Engineer: The starting design is an antibody Fv against the UPF0146 protein OE_4661R from Halobacterium salinarum.

Target: MTQPPTVAAVLAAHSRVVEVGIGARPDVAAALAERGCAVTATDIEACTVPETVRFVRDDVTDPERAVYEAADAVYALRCPPELQRAVVDVAGAVGAACYLTTLGGEPVVVPVSERRTVASGALFVARDA

Starting design: VH: QVQLQESGPGLVKPSETLSLTCTVSGFSGSISDAHWVRQAPGKGLEWLGVIDSDGKTRYNTPFTSRLTISVDTSKNQFSLKLSSVTAADTAVYYCARADEGAFDHWGQGTLVTVSS VL: EIVLTQSPDFQSVTPKEKVTITCRASQSYYHLAHWYQQKPDQSPKLLIKHTSTLESGIPSRFSGSGSGTDFTLTINSLEAEDAATYYCQQYGGGAFTFGQGTKLEIK

Computed backbone of the complex, before any changes:
């Protein structure tokens, strides 16, 4: 029986990624940076991230487009339903793929092209790019 | 197959703290999250809150001042504490898992009676 | 804050009859409702998720429908084992909310 991949293993297919709402959990961003991805992390509040991860304070509901402009993928972990559309919209505006996970089985309120099984649960592909 | 099992004292005195544990078994990989839901005798279901494996919580509004949910991932356990209990807190307490907005796994529930 | 109101609260039914239970949400959240069956002294069991998707192992006599604020659970040919209390549920506004329940008994 094969074990499901980690979120980082799936997202490492992309070269330049942006994590929305990193909070106090930089482990996926750190793992992506170790795999050679250019990783930018955002949050509405200042957060500590590894030196290999670029941090930018940003509110995804009123985004600075330049933060996302070169991204191949935008992702949000444990993304509340209220923010999911905003994450999808910013990814769409720059032609990036979009991935989401949810907290505690909260609903996904945006269209999803694929539900992937990962080690931590479900990863939702909200936009293929 | 994931199984959830509640445990803890069945009798709690008024004004004291109700304390329960949910143990998760049959789960491949690390524990990810748990919800607490209760049901007063003869009454309906009431969601209390949720916690993820990193300790991030969300509580139902009436309980924000009295409810604490915690996790010990090394033991695959989630805990519930409800302070300052009254007879109105007498209920069967369930732990549960949700997926895409629905509760697809439930524990067996444990009755807690608040009585002098 | 969302309130789910079920109707009826109680219904006494004859086997083989069609039963309809309704759930009305005070606000429209995502057009999705979920339904649970609970028998005496048992945990709730998920019957239908996302308004109309039947859970694995649930008999096809159960179906769900609805949109907006109005949702319906239907049991097309009631069996004696279907005597139970039924709950609708939604997520909205940061909370998981249940209807007050509908108890079905066999005549």
């Amino acid at each position: 029986m094969t074990q499901p991949p980690t979120v980082a293993a799936v997202l490492a297919a992309h070269s330049r990624v942006v994590e929305v709402g990193i909070g106090a959990r930089p482990d996926v961003a750190a793992a992506l940076a170790e795999r050679g991805c250019a990783v930018t992390a955002t949050d509405i509040e200042a957060c500590t991230v590894p030196e290999t991860v670029r941090f930018v304070r940003d509110d995804v509901t009123d985004p600075e487009r330049a933060v996302y402009e070169a991204a191949d993928a935008v992702y949000a972990l444990r993304c509340p339903p209220e923010l999911q559309r905003a994450v999808v919209d910013v990814a769409g505006a720059v032609g990036a793929a979009c991935y989401l996970t949810t907290l505690g089985g909260e609903p996904v309120v945006v269209p999803v092209s694929e539900r992937r099984t990962v080690a931590s649960g479900a990863l939702f592909v909200a936009r293929d790019a | 197959q994931v199984q959830l099992q509640e445990s803890g004292p069945g009798l709690v005195k008024p004004s004291e703290t109700l304390s329960l544990t949910c143990t998760v078994s049959g789960f491949s990989g690390s524990i990810s999250d748990a919800h607490w839901v209760r049901q007063a005798p003869g009454k309906g279901l009431e969601w209390l809150g949720v916690i993820d494996s990193d300790g991030k919580t969300r509580y139902n509004t009436p309980f924000t001042s009295r409810l604490t949910i915690s996790v010990d991932t090394s033991k695959n356990q989630f805990s519930l504490k409800l302070s300052s209990v009254t007879a109105a807190d007498t209920a069967v307490y369930y732990c549960a898992r949700a997926d895409e907005g629905a509760f697809d796994h439930w524990g067996q529930g444990t009755l807690v009676t608040v009585s002098s | 804050e969302i309130v789910l109101t079920q109707s009826p609260d109680f219904q006494s039914v004859t086997p083989k009859e069609k039963v309809t239970i309704t759930c009305r949400a005070s606000q429209s959240y995502y057009h999705l409702a979920h339904w649970y069956q609970q028998k005496p002294d048992q945990s709730p069991k998920l019957l239908i998720k996302h308004t109309s998707t039947l859970e694995s192992g649930i008999p096809s006599r159960f179906s769900g429908s609805g949109s907006g604020t109005d949702f319906t659970l239907t049991i097309n040919s009631l069996e004696a084992e279907d005597a139970a209390t039924y709950y609708c549920q939604q997520y909205g506004g940061g909370a998981f909310t249940f209807g007050q329940g509908t108890k079905l008994e066999i005549k």

How does it sit?

Analyst: All structures and binding outcomes here are computed, not measured. H: and L: mark heavy and light chain residues, numbered sequentially along each chain; unprefixed residues are the target's.

Both chains meet the loop from Leu103 to Val109. H:Asp52, H:Asp54, H:Asp99 and H:Glu100 pair with target arginines, H:Arg58 pairs with Glu106, and light chain tyrosines rest against Pro81.

Engineer: Round one swaps H:serine 32 to threonine and H:histidine 35 to proline. The serine grazes Ser120; the histidine hydrogen-bonds to Gly104's backbone. Might this variant bind more poorly?

Analyst: Yes, far poorer binding is expected, with no reliable pose. Proline cannot donate that bond and may distort the strand, though neither swap is isolated.

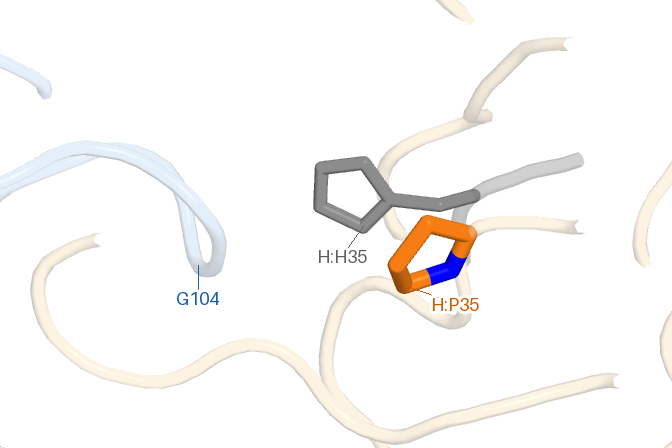
H:histidine 35 to proline beside Gly104, with the old side chain gray, the new orange and the target blue. Here and below, any dashes link polar atoms that lie close in one sampled model; the discussion ignores those that don't recur across predictions.

Engineer: Next come H:valine 50 to serine, H:aspartate 54 to glutamine and L:tyrosine 30 to isoleucine. The originals respectively graze Gly104, salt-bridge Arg25 and Arg78, and touch Pro81 and Val109. What affinity change is expected?

Analyst: A large decrease. Placement becomes uncertain, and losing the charge beside two arginines plausibly contributes.

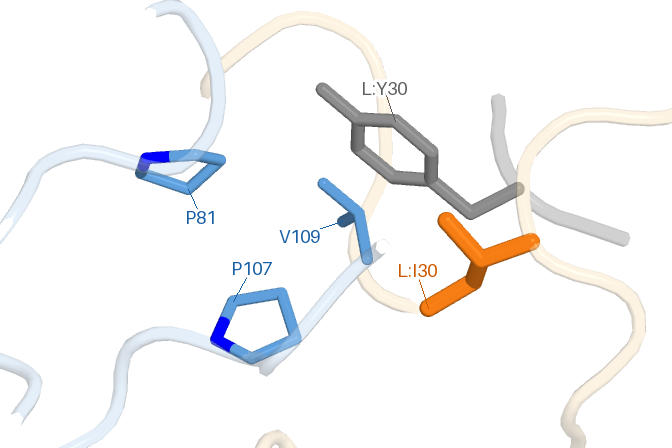
L:tyrosine 30 to isoleucine, with Pro81, Pro107 and Val109.

Engineer: Take H:aspartate 33 to asparagine, against Gly104, and H:glutamate 100 to glutamine. The glutamate contacts Gly105's backbone, Arg115 and Phe124. Is affinity gained or lost?

Analyst: Neither; predicted affinity is similar. H:Asn33 still meets Gly104, while H:Gln100 touches Pro107 and hydrogen-bonds to Val108's backbone, perhaps offsetting its lost Arg115 salt bridge.

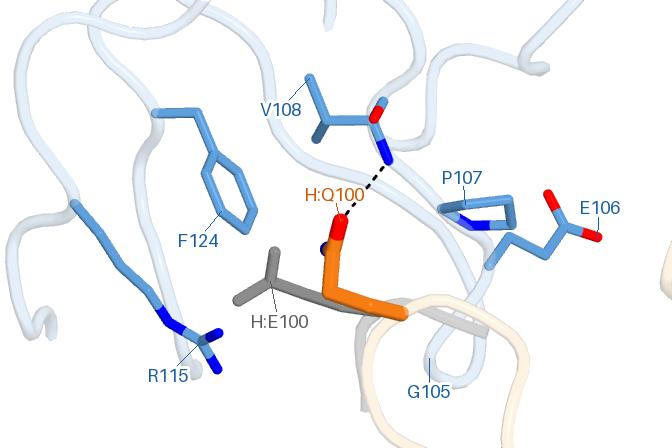
H:glutamate 100 to glutamine, with Val108 and Arg115.

Engineer: Does it bind better with H:serine 53 to valine, where there is no stable contact, and that same H:glutamate 100 to tryptophan?

Analyst: No, predicted binding is far worse. H:Val53 stays uninvolved, while tryptophan touches Pro107, Val108, Val112 and Phe124. Glutamine also loses the salt bridge, so bulk or the valine may be responsible.

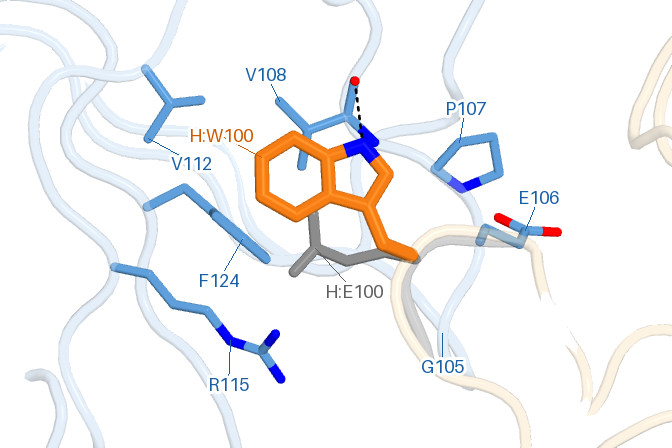
H:glutamate 100 to tryptophan, with Pro107, Val112 and Phe124.

Engineer: What would you expect from H:aspartate 54 to leucine, H:arginine 58 to histidine and L:phenylalanine 96 to tyrosine? The aspartate pairs with Arg25 and Arg78; the others contact Glu106.

Analyst: Expect much weaker binding, without a dependable pose. Removing salt bridges at two positions probably hurts.

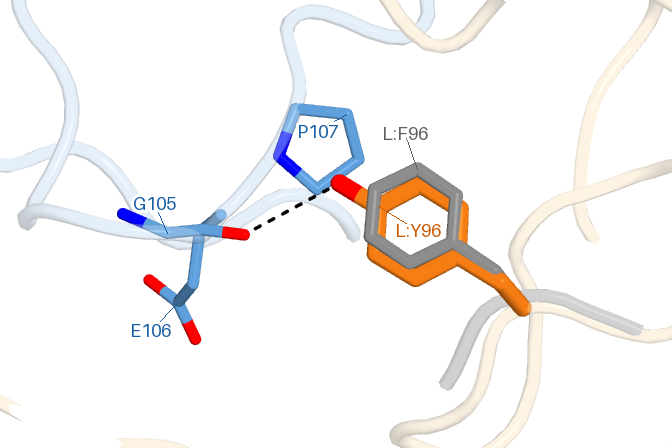
L:phenylalanine 96 to tyrosine near Glu106, with the old binder overlaid on the new pose.

Engineer: H:Asp52 pairs with Arg78 and touches Leu103. Does H:aspartate 52 to tryptophan improve recognition?

Analyst: No, predicted recognition worsens sharply, and no clear pose emerges. A large neutral ring probably cannot replace a compact acid here.

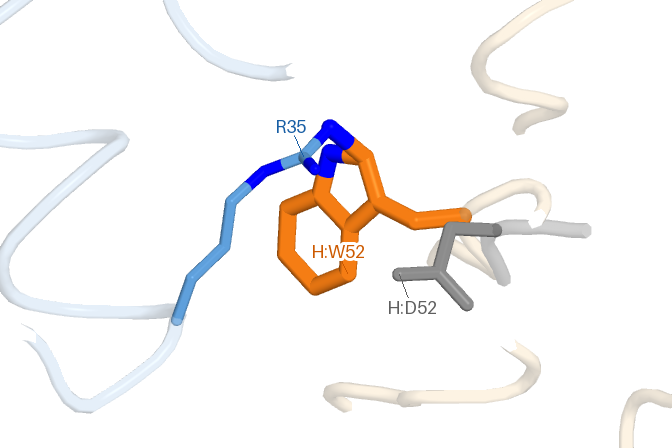
H:aspartate 52 to tryptophan near target Arg35, with the old binder overlaid on the new pose.

Engineer: H:Gly29 has no consistent target contact. Might H:glycine 29 to histidine weaken binding?

Analyst: No; it is predicted to bind better and replaces the starting design as the current lead. Histidine has no consistent contact either, so contacts don't explain the gain. Replacing flexible glycine might steady the loop.

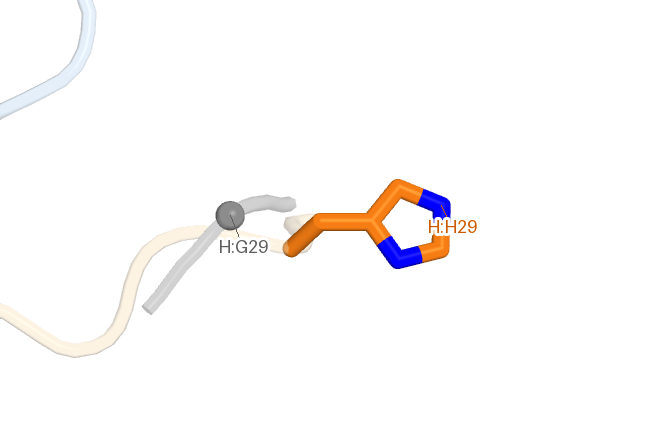
H:glycine 29 to histidine, with no target residue close enough to draw.

Engineer: Now H:serine 30 to phenylalanine, H:aspartate 54 to lysine and H:threonine 57 to leucine. Serine bonds to Ala119's backbone, aspartate pairs with Arg25 and Arg78, and threonine lacks a regular partner. What is the expected affinity change?

Analyst: A large decrease, with placement unresolved. Lysine facing two arginines suggests repulsion, although the other swaps may contribute.

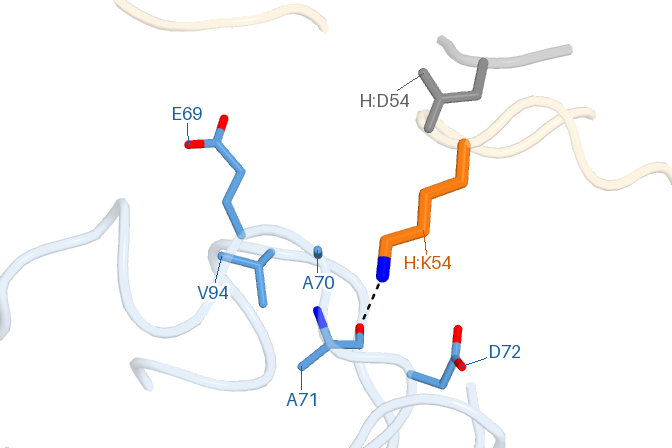
H:aspartate 54 to lysine near Glu69 and Asp72, with the old binder overlaid on the new pose.

Engineer: Tell me whether H:glutamate 100 to glutamine alone, at the Arg115 salt bridge, gains or loses affinity.

Analyst: Neither, by prediction. Glutamine keeps Gly105 and Phe124 and trades the bridge for a hydrogen bond to Val108's backbone. This charge appears dispensable.

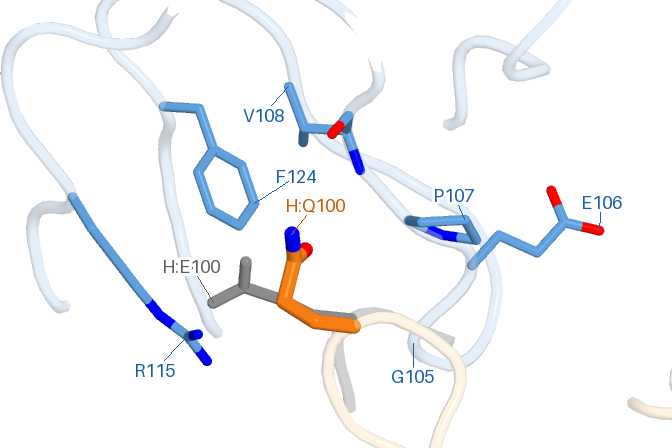
H:glutamate 100 to glutamine, with Val108, Arg115 and Phe124.

Engineer: H:Arg58 touches Leu103 and pairs with Glu106. Is binding better with H:arginine 58 to histidine?

Analyst: No, it is modelled as worse. Histidine keeps Leu103 but loses the salt bridge, probably because it is shorter and mostly neutral.

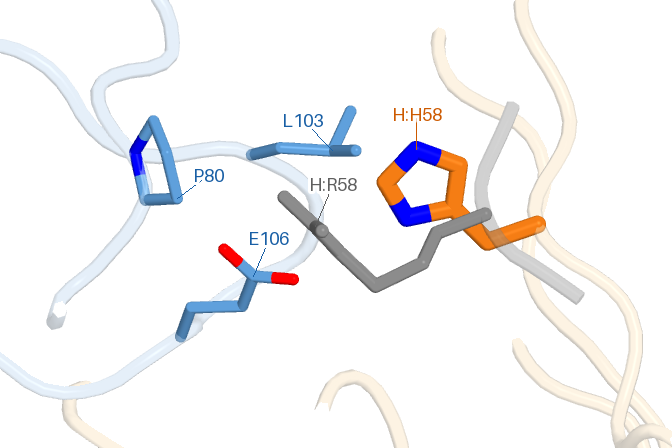
H:arginine 58 to histidine, with Leu103 and Glu106.

Engineer: What would you expect from H:aspartate 33 to glutamate and H:lysine 56 to phenylalanine? Aspartate touches Gly104; lysine touches Arg78 and Leu103.

Analyst: Expect stronger binding, probably; both swaps join the current lead. H:Glu33 keeps Gly104, and H:Phe56 lies against Arg25 and Arg78. A ring may suit those arginines better than another positive charge, though the credit cannot be separated.

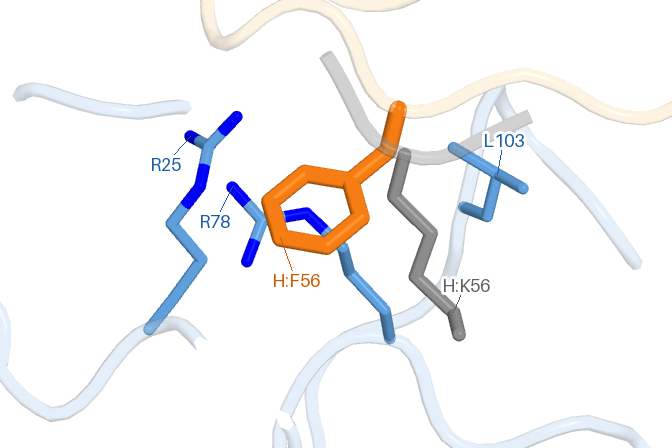
H:lysine 56 to phenylalanine, with Arg25, Arg78 and Leu103.

Engineer: Consider H:arginine 58 to lysine, L:tyrosine 91 to tryptophan and L:phenylalanine 96 to histidine. All three originals contact Glu106, and the tyrosine also touches Pro81 and Pro107. Does recognition improve?

Analyst: No, computed recognition worsens greatly. Lysine preserves the salt bridge, but tryptophan loses Pro81 and the Glu106 hydrogen bond. L:His96 bonds to Gly104's backbone while H:His35 lets go, suggesting a disturbed fit around the loop.

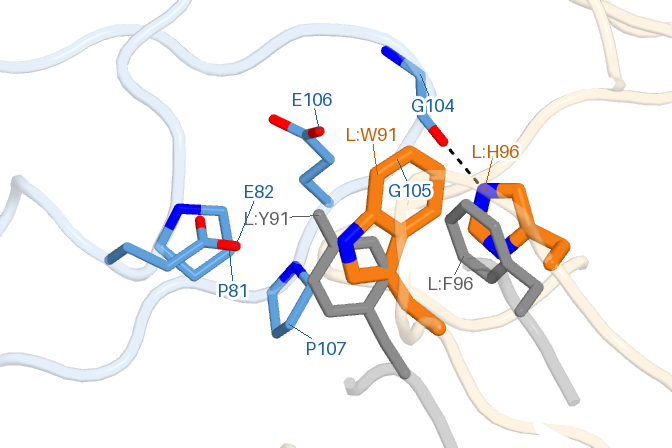
L:tyrosine 91 to tryptophan and L:phenylalanine 96 to histidine, with Pro81, Gly104 and Glu106.

Engineer: Might H:serine 30 to histidine, H:phenylalanine 56 to glutamate and L:tyrosine 30 to valine weaken binding? Serine now lacks stable contacts, phenylalanine meets Arg25 and Arg78, and tyrosine meets Pro81 and Val109.

Analyst: No; similar binding is expected. H:His30 reaches Gln3 and Pro4, H:Glu56 salt-bridges Arg25, and L:Val30 only brushes Val109. Gains and losses may cancel.

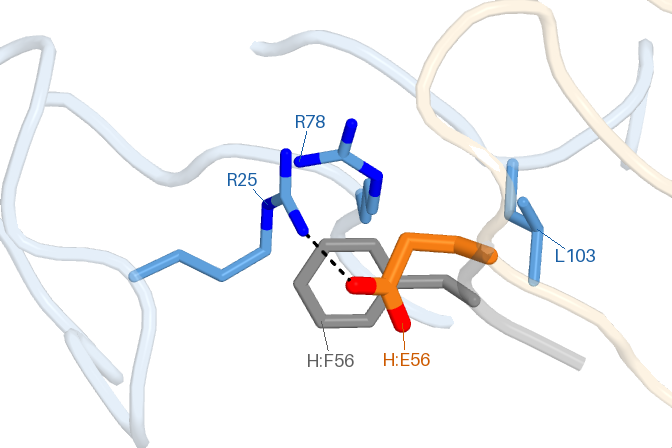
H:phenylalanine 56 to glutamate, with Arg25 and Arg78.

Engineer: Next are H:aspartate 99 to glycine, H:glutamate 100 to arginine and L:tyrosine 91 to phenylalanine. Both acids pair with Arg115; the tyrosine hydrogen-bonds to Glu106. What affinity change is expected?

Analyst: A large decrease. Ring packing survives, but both salt bridges and that hydrogen bond disappear. H:Arg100 may also repel Arg115.

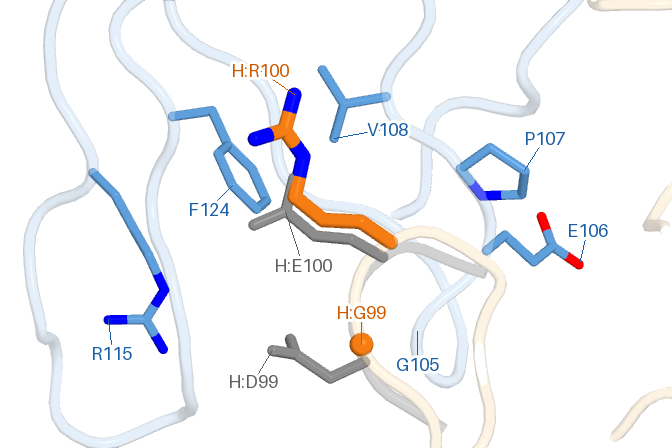
H:glutamate 100 to arginine and H:aspartate 99 to glycine, with Gly105 and Arg115.

Engineer: Tell me whether L:tyrosine 30 to alanine, against Pro81 and Val109, gains or loses affinity.

Analyst: Neither; modelled affinity is about the same. Alanine loses both contacts, but L:His31 settles against Pro81 and Pro107, possibly compensating.

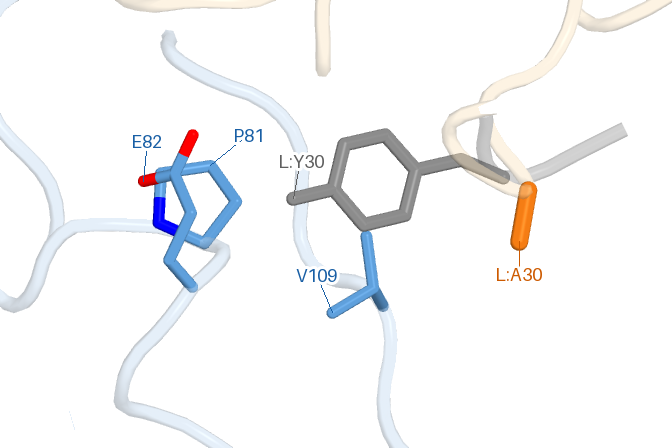
L:tyrosine 30 to alanine, with Pro81 and Val109.

Engineer: Is binding better with H:glutamate 33 to aspartate, H:phenylalanine 56 to tyrosine and H:glutamate 100 to glutamine? The first position touches Gly104, the second Arg25 and Arg78, and the third Gly105, Arg115 and Phe124.

Analyst: Yes, slightly better in prediction, making this the current lead. H:Asp33 and H:Tyr56 keep those contacts, while H:Gln100 exchanges Arg115 for Pro107 and Val108's backbone. Glutamine alone is neutral in an earlier round, so the gain's source is unclear.

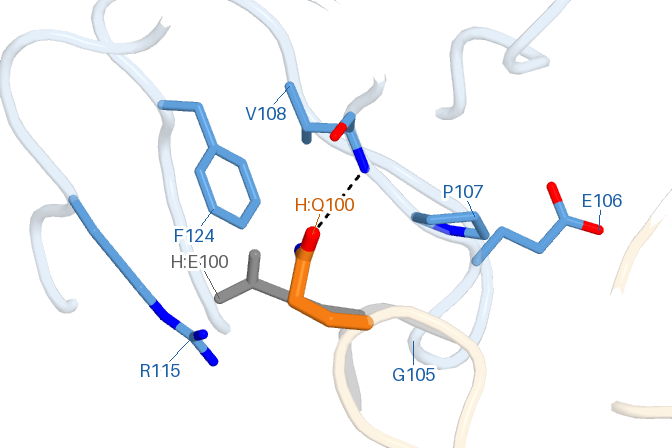
H:glutamate 100 to glutamine, with Pro107, Val108 and Arg115.

Engineer: What would you expect from H:tyrosine 56 to isoleucine, H:arginine 58 to leucine and H:glycine 101 to leucine? Tyrosine meets Arg25 and Arg78, arginine meets Leu103 and Glu106, and glycine bonds backbone to backbone with Gly105.

Analyst: Expect far weaker binding, with no trustworthy pose. The ring and the charge are gone, and H:Leu101 may crowd the target loop.

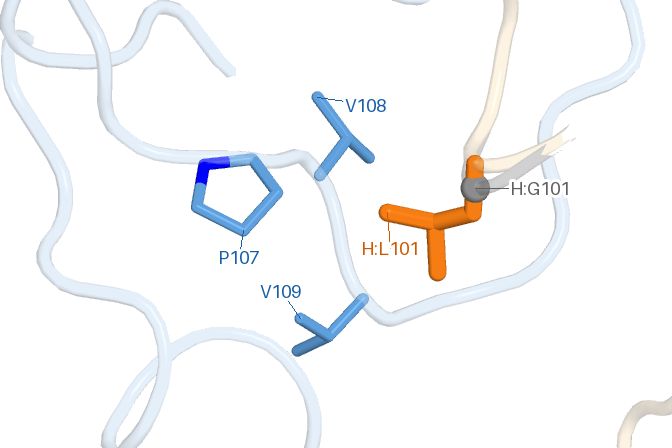
H:glycine 101 to leucine near Pro107, Val108 and Val109, with the old binder overlaid on the new pose.

Engineer: H:His35 bonds to Gly104's backbone. Does H:histidine 35 to tyrosine improve recognition?

Analyst: No; predicted recognition is essentially unaffected. Tyrosine bonds to Gly105's backbone instead, perhaps an adequate substitute. H:Tyr56 gains a hydrogen bond to Arg25, while L:Tyr91 loses its bond to Glu106.

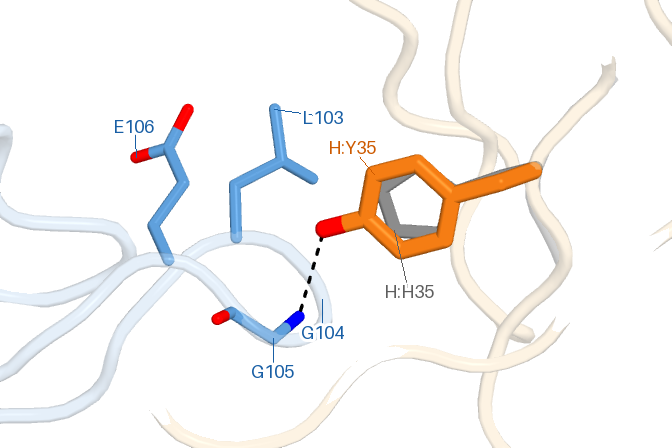
H:histidine 35 to tyrosine, with Gly104 and Gly105.

Engineer: Which design is best overall?

Analyst: The current lead, carrying H:glycine 29 to histidine, H:lysine 56 to tyrosine and H:glutamate 100 to glutamine. It is predicted to bind far better than the start, with a confidently modelled interface.

Final design: VH: QVQLQESGPGLVKPSETLSLTCTVSGFSHSISDAHWVRQAPGKGLEWLGVIDSDGYTRYNTPFTSRLTISVDTSKNQFSLKLSSVTAADTAVYYCARADQGAFDHWGQGTLVTVSS VL: EIVLTQSPDFQSVTPKEKVTITCRASQSYYHLAHWYQQKPDQSPKLLIKHTSTLESGIPSRFSGSGSGTDFTLTINSLEAEDAATYYCQQYGGGAFTFGQGTKLEIK

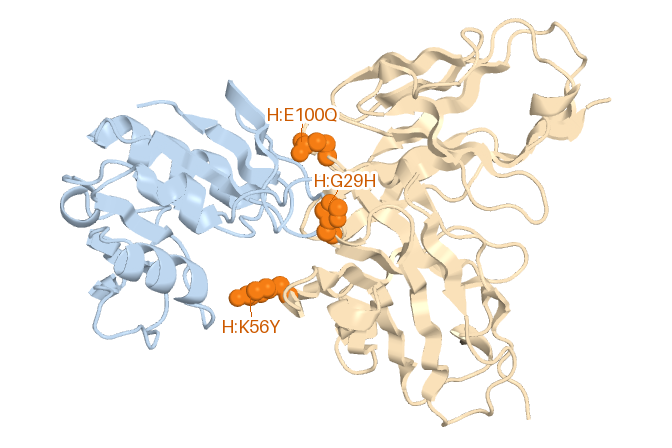
The final complex, with the target pale blue, the binder pale orange and side chains differing from the start as orange spheres.

Engineer: What does this target want from a binder?

Analyst: The predictions favor small acids at H:52 and H:54 facing the Arg25 and Arg78 patch, with an aromatic ring, or possibly glutamate, at H:56. They favor arginine at H:58 for Glu106 and an acid at H:99 for Arg115. Single swaps support H:52 and H:58; the others rest on combinations.

Along the target loop, they favor a hydrogen-bond donor at H:35, glutamine or glutamate at H:100, glycine at H:101, and keeping L:Tyr91 and L:Phe96. Histidine at H:29 helps without steady contact, while L:30 can spare its ring.

They disfavor bulk at H:52 and, judging from combined swaps, proline at H:35, large side chains at H:100 or H:101, and positive charges facing the target's arginines.